# Mutating a minibinder against a PhnB-like protein

The binder covers a largely helical patch, with neighbouring strands and loops, on a PhnB-like domain-containing protein from the pseudomallei group. Methionines and alanines share this surface with aromatic and charged residues.

Target sequence: MAIQKITPFLWYSTQAEEAAAFYAGVFPDSRVARVTAVPGTGSTKLVEFVLFGQPFFAMSHPRTESFNHAISFLVSCRDQAELDRYWSALLEGGGSPDDCGWLRDRFGVSWQIVPDDLIAMMADPDPVKAARVAGAMMSMRKFDVAALRAAYAGAAG

Starting binder, 90 residues: GEKEVERLIKRIARRFKRSGIPPDVIAAIVEFMRKLAKFVMRRGKRNGESEEEAVRRIKRYLNEVAPAMLENPNAVGEFLLRLIFFFGSQ

Predicted structure:
């Protein structure tokens, strides 16, 4: 893999390899690239994986720290079919859905599964359009793409 | 509780009207504030928060936000973004 200036590095208590394989099965252009035993650590392995062409590292260490909502991975989806696919897949095996496109997977990692134009809709300089989109998303867990885009465009009788 | 929040929302709407903000913009912001209040109450209840605690948080946010919107109309969209992403992360 090419050297990256910044590489996301996910630390798990026990399941780094399982987690990497799980994510690689969810997203296209994704794979576990290499698993390397770390000398002097017993069974610890450095897991190198790629999601959507982005390199990641993962490692397991018996730590008391858990993932929290301070860090998340935002996935931009073209349409409802893509959004539904990633939402359902990431929740498999014990994940937890939350409001406004958030979910936590079974390993505790936080994800935001969103339409690819959501941020642009909410940043619209027309405060009426921005307010309508914001209001619509507050009633959703998994986003309804058509409903968000309709709220942005305004009520059409 | 909800009555107290509704009184605050109406007071904010009157301030916007006196400041010359167009009626359709006021209506949209009022509807958003009502939805935000319901959202905060629902999440608070789900997390074991008392109604009184949730009302205090709603009032704090609305009182901090309303003056900023009056001073800078471009801040409305940016502020709404912060509220939604911030509350979604809780």

Nothing here is measured: all structures and outcomes are a model's predictions.

Each trial mutates the reference, the best design so far, and is compared with it. Mutations carry forward only where stated. Mutated residues belong to the binder, and their contact partners to the target.

1. What happens on changing leucine 36 to arginine and arginine 42 to glutamine? Leu36 rests against Met138, while Arg42 forms a salt bridge with Asp99 and a hydrogen bond to the Met138 backbone. Result: The design is far less likely to bind, by the model, and cannot be placed reliably. Putting charge into a nonpolar contact and losing a salt bridge may both contribute.

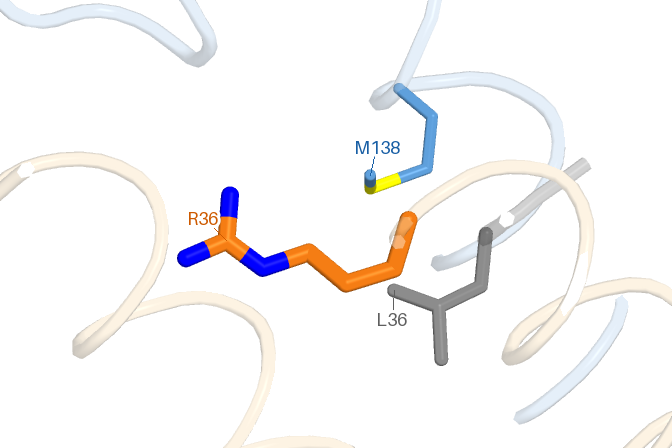
Leucine 36 to arginine beside target Met138, with the old side chain gray, the new one orange and target residues blue. These views use one predicted model apiece and draw its polar contacts as dashes; the text goes by what most predictions agree on, which may be fewer bonds.

2. What about phenylalanine 39 to methionine with serine 89 to alanine? Phe39 covers Asp99, Cys100 and Met138, and Ser89 meets His69 and Trp102. Result: The modelled interface deteriorates sharply, leaving no dependable arrangement. Flexible methionine may be a poor substitute for the broad ring.

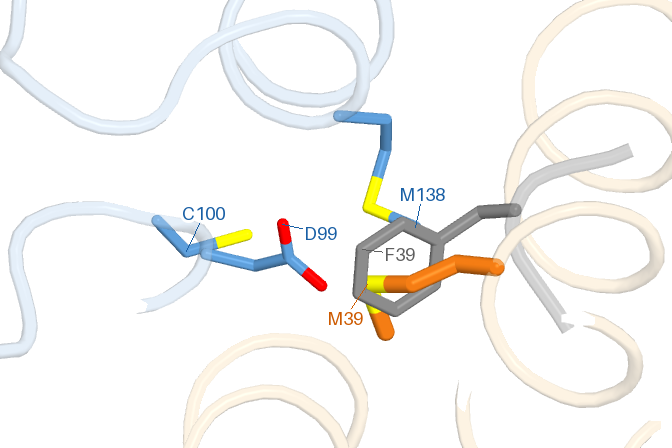
Phenylalanine 39 to methionine, with target Asp99, Cys100 and Met138.

3. How do arginine 46 to asparagine and phenylalanine 85 to valine fare? Arg46 pairs with Asp98 and Asp99 but lies near positively charged Arg141. Phe85 grazes Trp102, Gln112 and Ile119. Result: The pair is predicted to weaken binding. Neither replacement keeps a steady contact, and binder Arg42 loses its hydrogen bond, so several losses could be responsible.

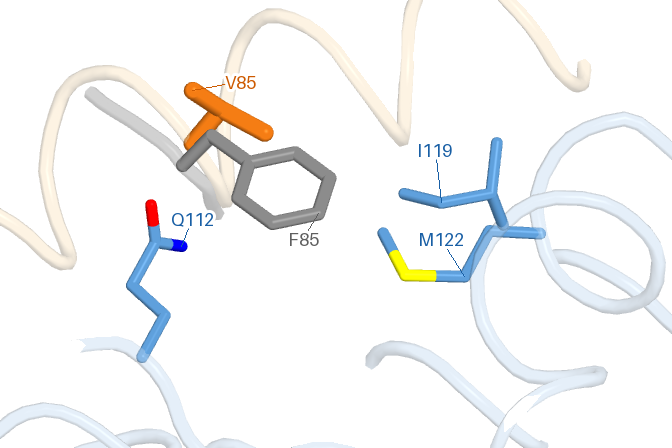
Phenylalanine 85 to valine, with target Gln112, Ile119 and Met122.

4. What follows from lysine 35 to proline, arginine 43 to lysine and leucine 81 to aspartate? Lys35 touches Gly135, Arg43 pairs with Asp98 and Asp99, and Leu81 meets Met122. Result: Expected affinity falls steeply, and the binder's position becomes uncertain. Proline may disrupt its second helix, and aspartate is probably ill suited to facing methionine.

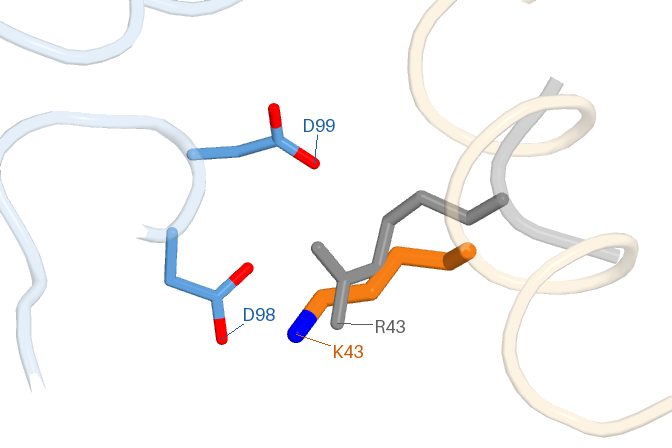
Arginine 43 to lysine, with target Asp98 and Asp99.

5. What about alanine 28 to leucine with isoleucine 84 to phenylalanine? Ala28 touches Val128, while Ile84 sits among Cys100, Ala134, Met137 and Met138. Result: Binding is predicted to weaken greatly. No reliable complex emerges, perhaps because one or both larger side chains crowd the interface.

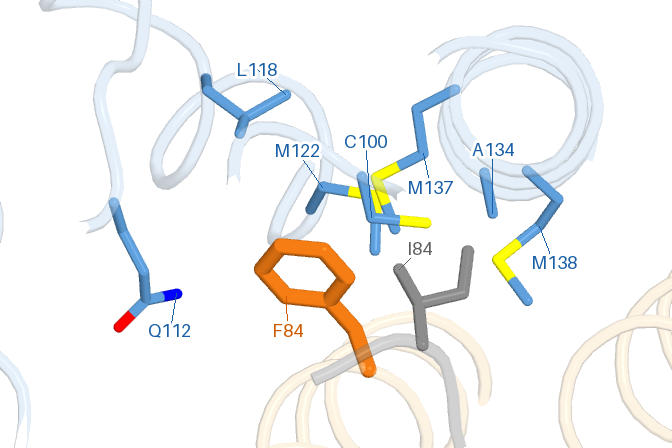
Isoleucine 84 to phenylalanine, with target Cys100, Ala134, Met137 and Met138.

6. How do leucine 36 to serine and isoleucine 84 to tyrosine fare? Both original residues touch Met138, and Ile84 also meets Cys100, Ala134 and Met137. Result: The modelled interface deteriorates. Tyr84 contacts Cys100, Met122 and Met137 and hydrogen-bonds to Gln112 and the Cys100 backbone, while Ser36 has no steady partner. Lost packing around target Met138 may outweigh the new bonds.

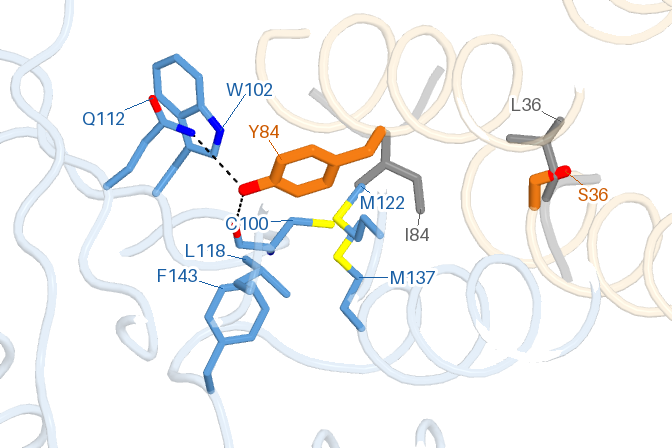
Isoleucine 84 to tyrosine and leucine 36 to serine, with target Cys100, Gln112, Met122 and Met137.

7. What comes of aspartate 24 to glutamate and serine 89 to alanine? Asp24 brushes Val128, and Ser89 meets His69 and Trp102. Result: Expected affinity is about the same. Glu24 remains peripheral, while Ala89 keeps Trp102 and hydrogen-bonds to His69 through its own backbone. Binder Arg42 loses its salt bridge. Tolerance of Ala89 points to the Phe39 mutation as the likelier problem in trial 2.

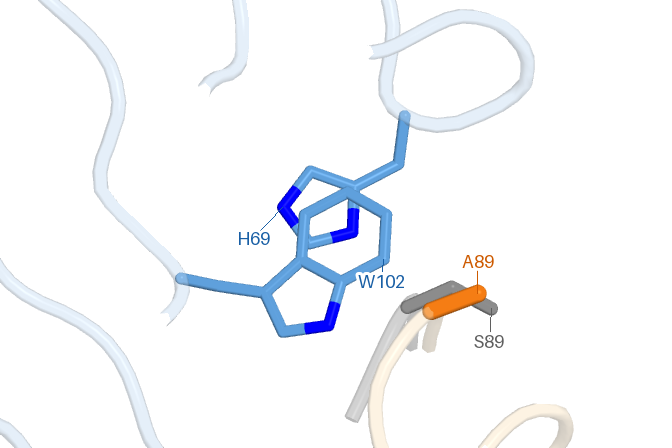
Serine 89 to alanine, with target His69 and Trp102.

8. What about arginine 43 to glycine with leucine 80 to glutamate? Arg43 pairs with Asp98 and Asp99, and Leu80 covers Ala130, Ala131 and Ala134. Result: By the model, binding is far less likely, with no trustworthy placement. Glycine cannot form salt bridges, and burying a charge against alanines is probably costly.

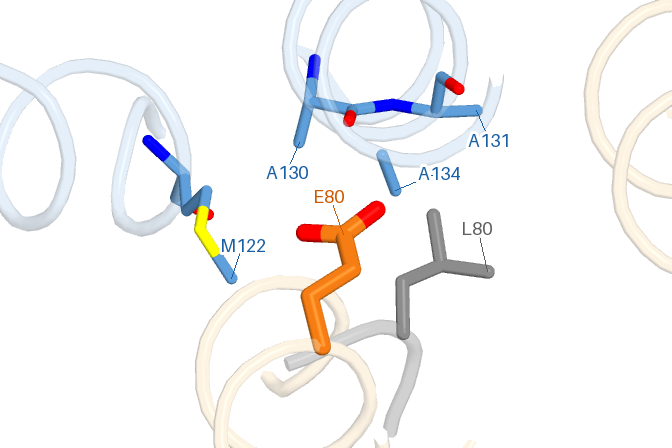
Leucine 80 to glutamate, with target Ala130, Ala131 and Ala134.

9. How do phenylalanine 32 to methionine and leucine 36 to isoleucine fare? Both original residues touch Met138, and Phe32 also meets Ala134. Result: These mutations are expected to reduce affinity. Ile36 retains Met138, but Met32 only skims Ala131, suggesting that the ring's coverage matters.

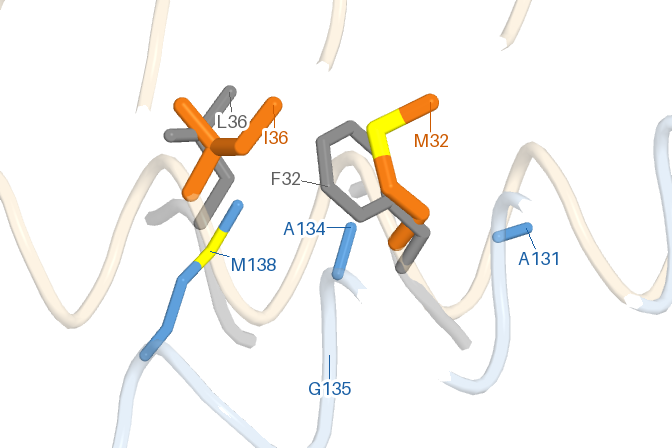
Phenylalanine 32 to methionine and leucine 36 to isoleucine, with target Ala131, Ala134 and Met138.

10. What follows from arginine 46 to methionine and leucine 80 to phenylalanine? Arg46 pairs with Asp98 and Asp99, while Leu80 covers Ala130, Ala131 and Ala134. Result: Predicted binding hardly changes. Phe80 covers the same alanines, Met46 has no steady partner, and binder Arg42 loses its hydrogen bond. Arg46 may be dispensable because repulsion from target Arg141 offsets its salt bridges.

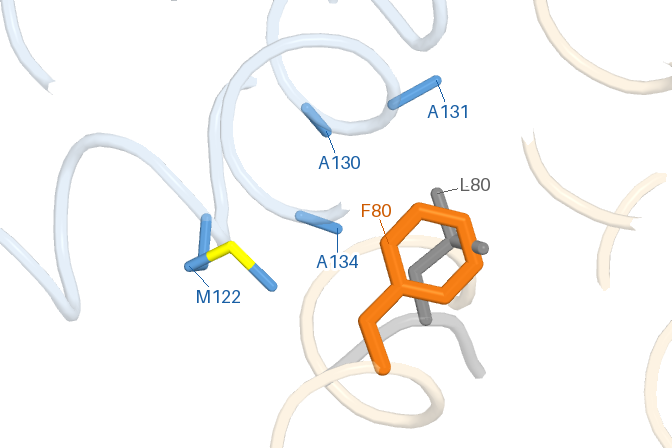
Leucine 80 to phenylalanine, with target Ala130, Ala131 and Ala134.

11. What about alanine 28 to glutamate with isoleucine 84 to valine? Ala28 touches Val128, and Ile84 sits among Cys100, Ala134, Met137 and Met138. Result: The modelled interface improves, and both mutations enter the reference. Glu28 keeps Val128 and adds a salt bridge to Arg132, while Val84 retains Ala134, Met137 and Met138. Binder Phe32 now reaches Ala131, and binder Met69 reaches Pro127. The charge pair, an easier fit for the smaller valine, or both could explain the gain.

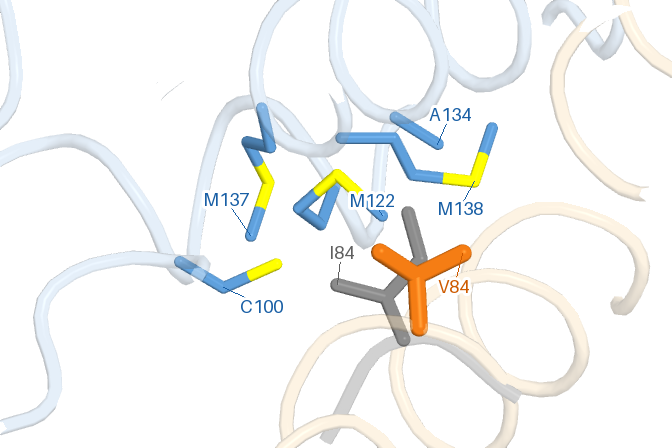
Isoleucine 84 to valine, with target Cys100, Ala134, Met137 and Met138.

12. How do asparagine 74 to arginine and glutamate 78 to proline fare? Asn74, in a loop, touches Pro125, and Glu78, early in the fourth helix, grazes Met122. Result: The pair is predicted to strengthen binding and is carried forward. Binder Phe32 gains Gly135 and binder Leu80 regains Ala134. The mutated positions keep the same partners, so their own contacts do not explain the improvement.

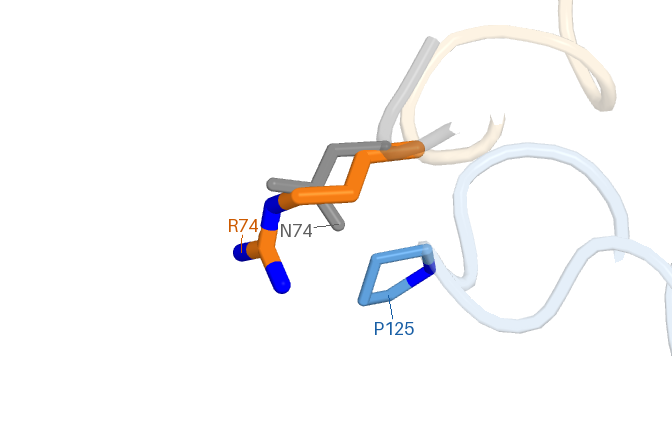
Asparagine 74 to arginine, with target Pro125.

13. What comes of leucine 36 to serine and phenylalanine 85 to tryptophan? Leu36 touches Met138. In this reference, Phe85 lies against Leu118, Met137 and Phe143, and its backbone hydrogen-bonds to Trp102. Result: Expected affinity falls. Trp85 keeps that bond, adds one to the Cys100 backbone and reaches residues including Val114 and Ile119. Ser36 still touches Met138, and binder Pro73 replaces Met69 against target Pro127. The contacts give no clear explanation, though small, polar serine may cover methionine poorly.

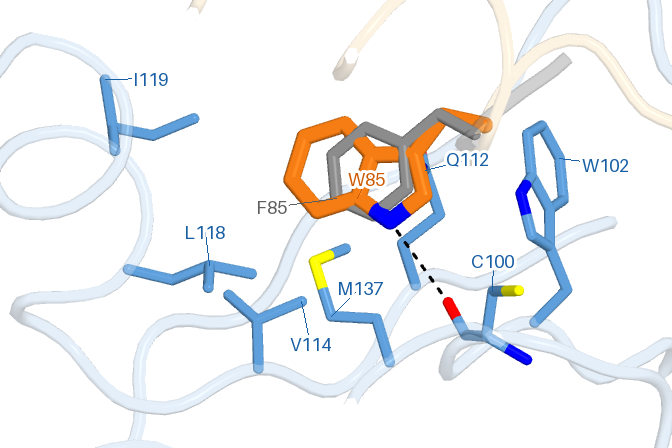
Phenylalanine 85 to tryptophan, with target Cys100, Trp102, Leu118 and Met137.

14. What follows from arginine 43 to lysine, glycine 88 to alanine and serine 89 to alanine? Arg43 pairs with Asp98 and Asp99, Gly88 skims these plus Cys100 and Trp102, and Ser89 meets His69 and Trp102. Result: This design is more likely to bind, by the model, and becomes the reference. Lys43 preserves the salt bridges, Ala88 settles against Asp99 and Cys100, and the Ala89 backbone hydrogen-bonds to His69. Binder Phe85 gains Cys100, although binder Phe32, Arg46 and Val84 shed contacts. Added packing and alanine's preference for helices may both help.

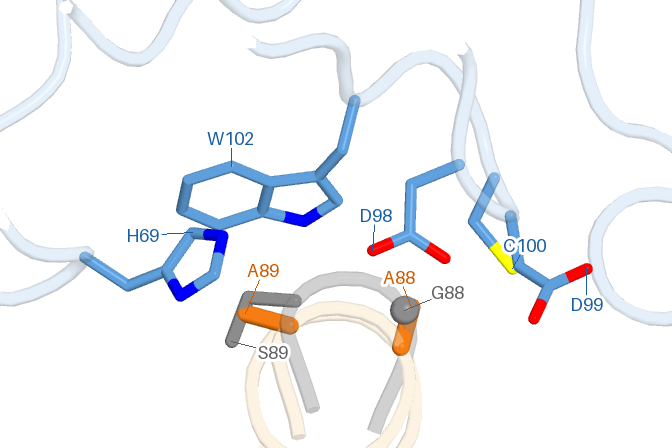
Serine 89 to alanine and glycine 88 to alanine, with target His69, Asp99, Cys100 and Trp102.

15. What about lysine 43 to tyrosine, proline 78 to phenylalanine and alanine 88 to tyrosine? Lys43 pairs with Asp98 and Asp99, Pro78 brushes Met122, and Ala88 touches Asp99 and Cys100. Result: The modelled interface deteriorates severely. Phe78 meets Ala123 and Tyr88 hydrogen-bonds to Asp99, but Tyr43 has no steady partner. Tyr88 also reaches His69, which binder Ala89 loses. Missing salt bridges and crowding are plausible causes.

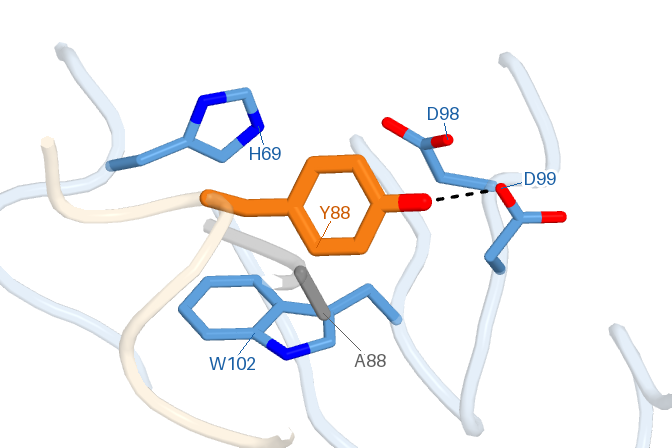
Alanine 88 to tyrosine, with the old binder laid onto the new pose beside target His69, Asp98, Asp99 and Trp102.

16. How do lysine 43 to arginine, asparagine 47 to lysine and phenylalanine 85 to leucine fare? Lys43 pairs with Asp98 and Asp99, and Asn47 has no steady partner. Phe85 contacts Cys100, Leu118, Met137 and, through its backbone, Trp102. Result: The mutations are expected to reduce affinity greatly. Arg43 keeps the salt bridges and Lys47 stays unengaged, but Leu85 merely grazes Gln112. Binder Met69 and Leu80 also lose contacts. The missing ring is the likeliest cause.

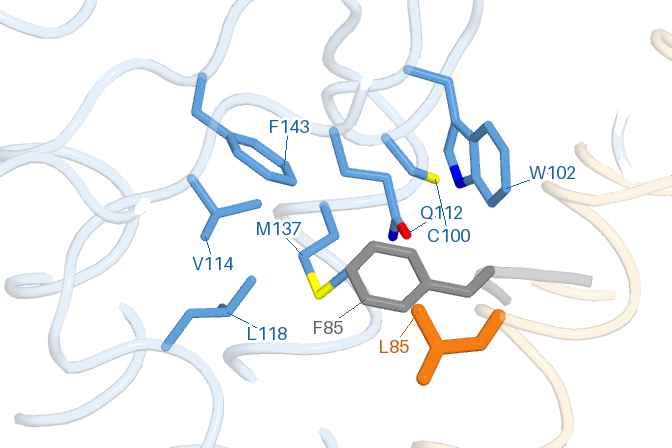
Phenylalanine 85 to leucine, with target Cys100, Gln112, Leu118 and Met137.

17. What comes of isoleucine 29 to glutamine and phenylalanine 85 to leucine? Ile29 skims Pro127 and Ala131, while Phe85 contacts Cys100, Trp102, Leu118 and Met137. Result: Predicted binding is much weaker. Gln29 hydrogen-bonds to the Pro127 backbone, but Leu85 makes only glancing contacts, and binder Phe32, Leu80 and Ala89 lose packing. This again suggests that leucine underfills the site, though neither trial isolates it.

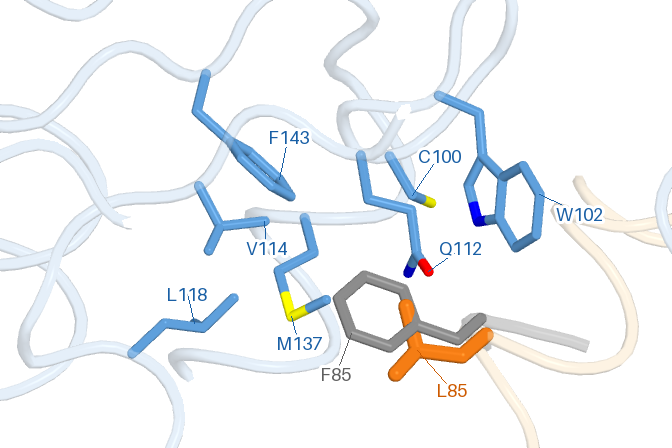
Phenylalanine 85 to leucine, with target Trp102, Gln112, Leu118 and Met137.

The best design comes from trial 14 and also carries the mutations of trials 11 and 12. Its interface is confidently modelled, and it is predicted to bind far better than the start.

Final binder: GEKEVERLIKRIARRFKRSGIPPDVIAEIVEFMRKLAKFVMRKGKRNGESEEEAVRRIKRYLNEVAPAMLENPRAVGPFLLRLVFFFAAQ

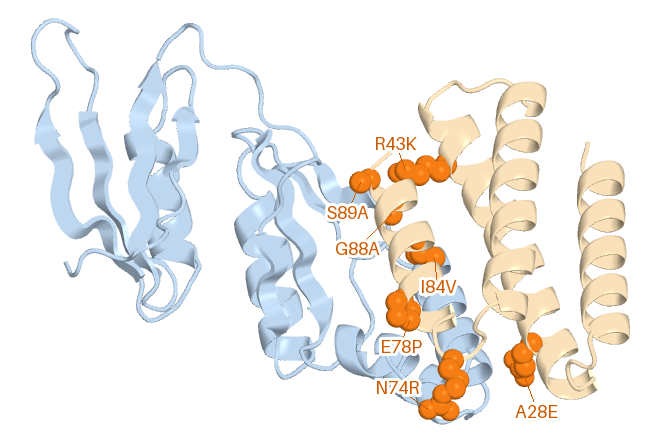
The final complex, with the target pale blue, the binder pale orange and side chains that differ from the start as orange spheres.

For this target, the predictions favor a nonpolar core supplied by the binder's second and fourth helices. Binder Phe32, Leu36 and Phe39 surround target Met138, Leu81 meets target Met122, and leucine or phenylalanine at position 80 covers the target's alanines. Binder position 84 suits a compact branched side chain, 85 a phenylalanine, and 88 and 89 alanines. At the rim, the favored design matches charges, with binder Glu28 facing target Arg132 and a positive residue at 43 facing target Asp98 and Asp99. Because the mutations come in groups, the cautions are inferences: avoid charged or polar groups in the core, aromatic bulk at 84, proline midway along the second helix, and loss of the rings at 32, 39 and 85.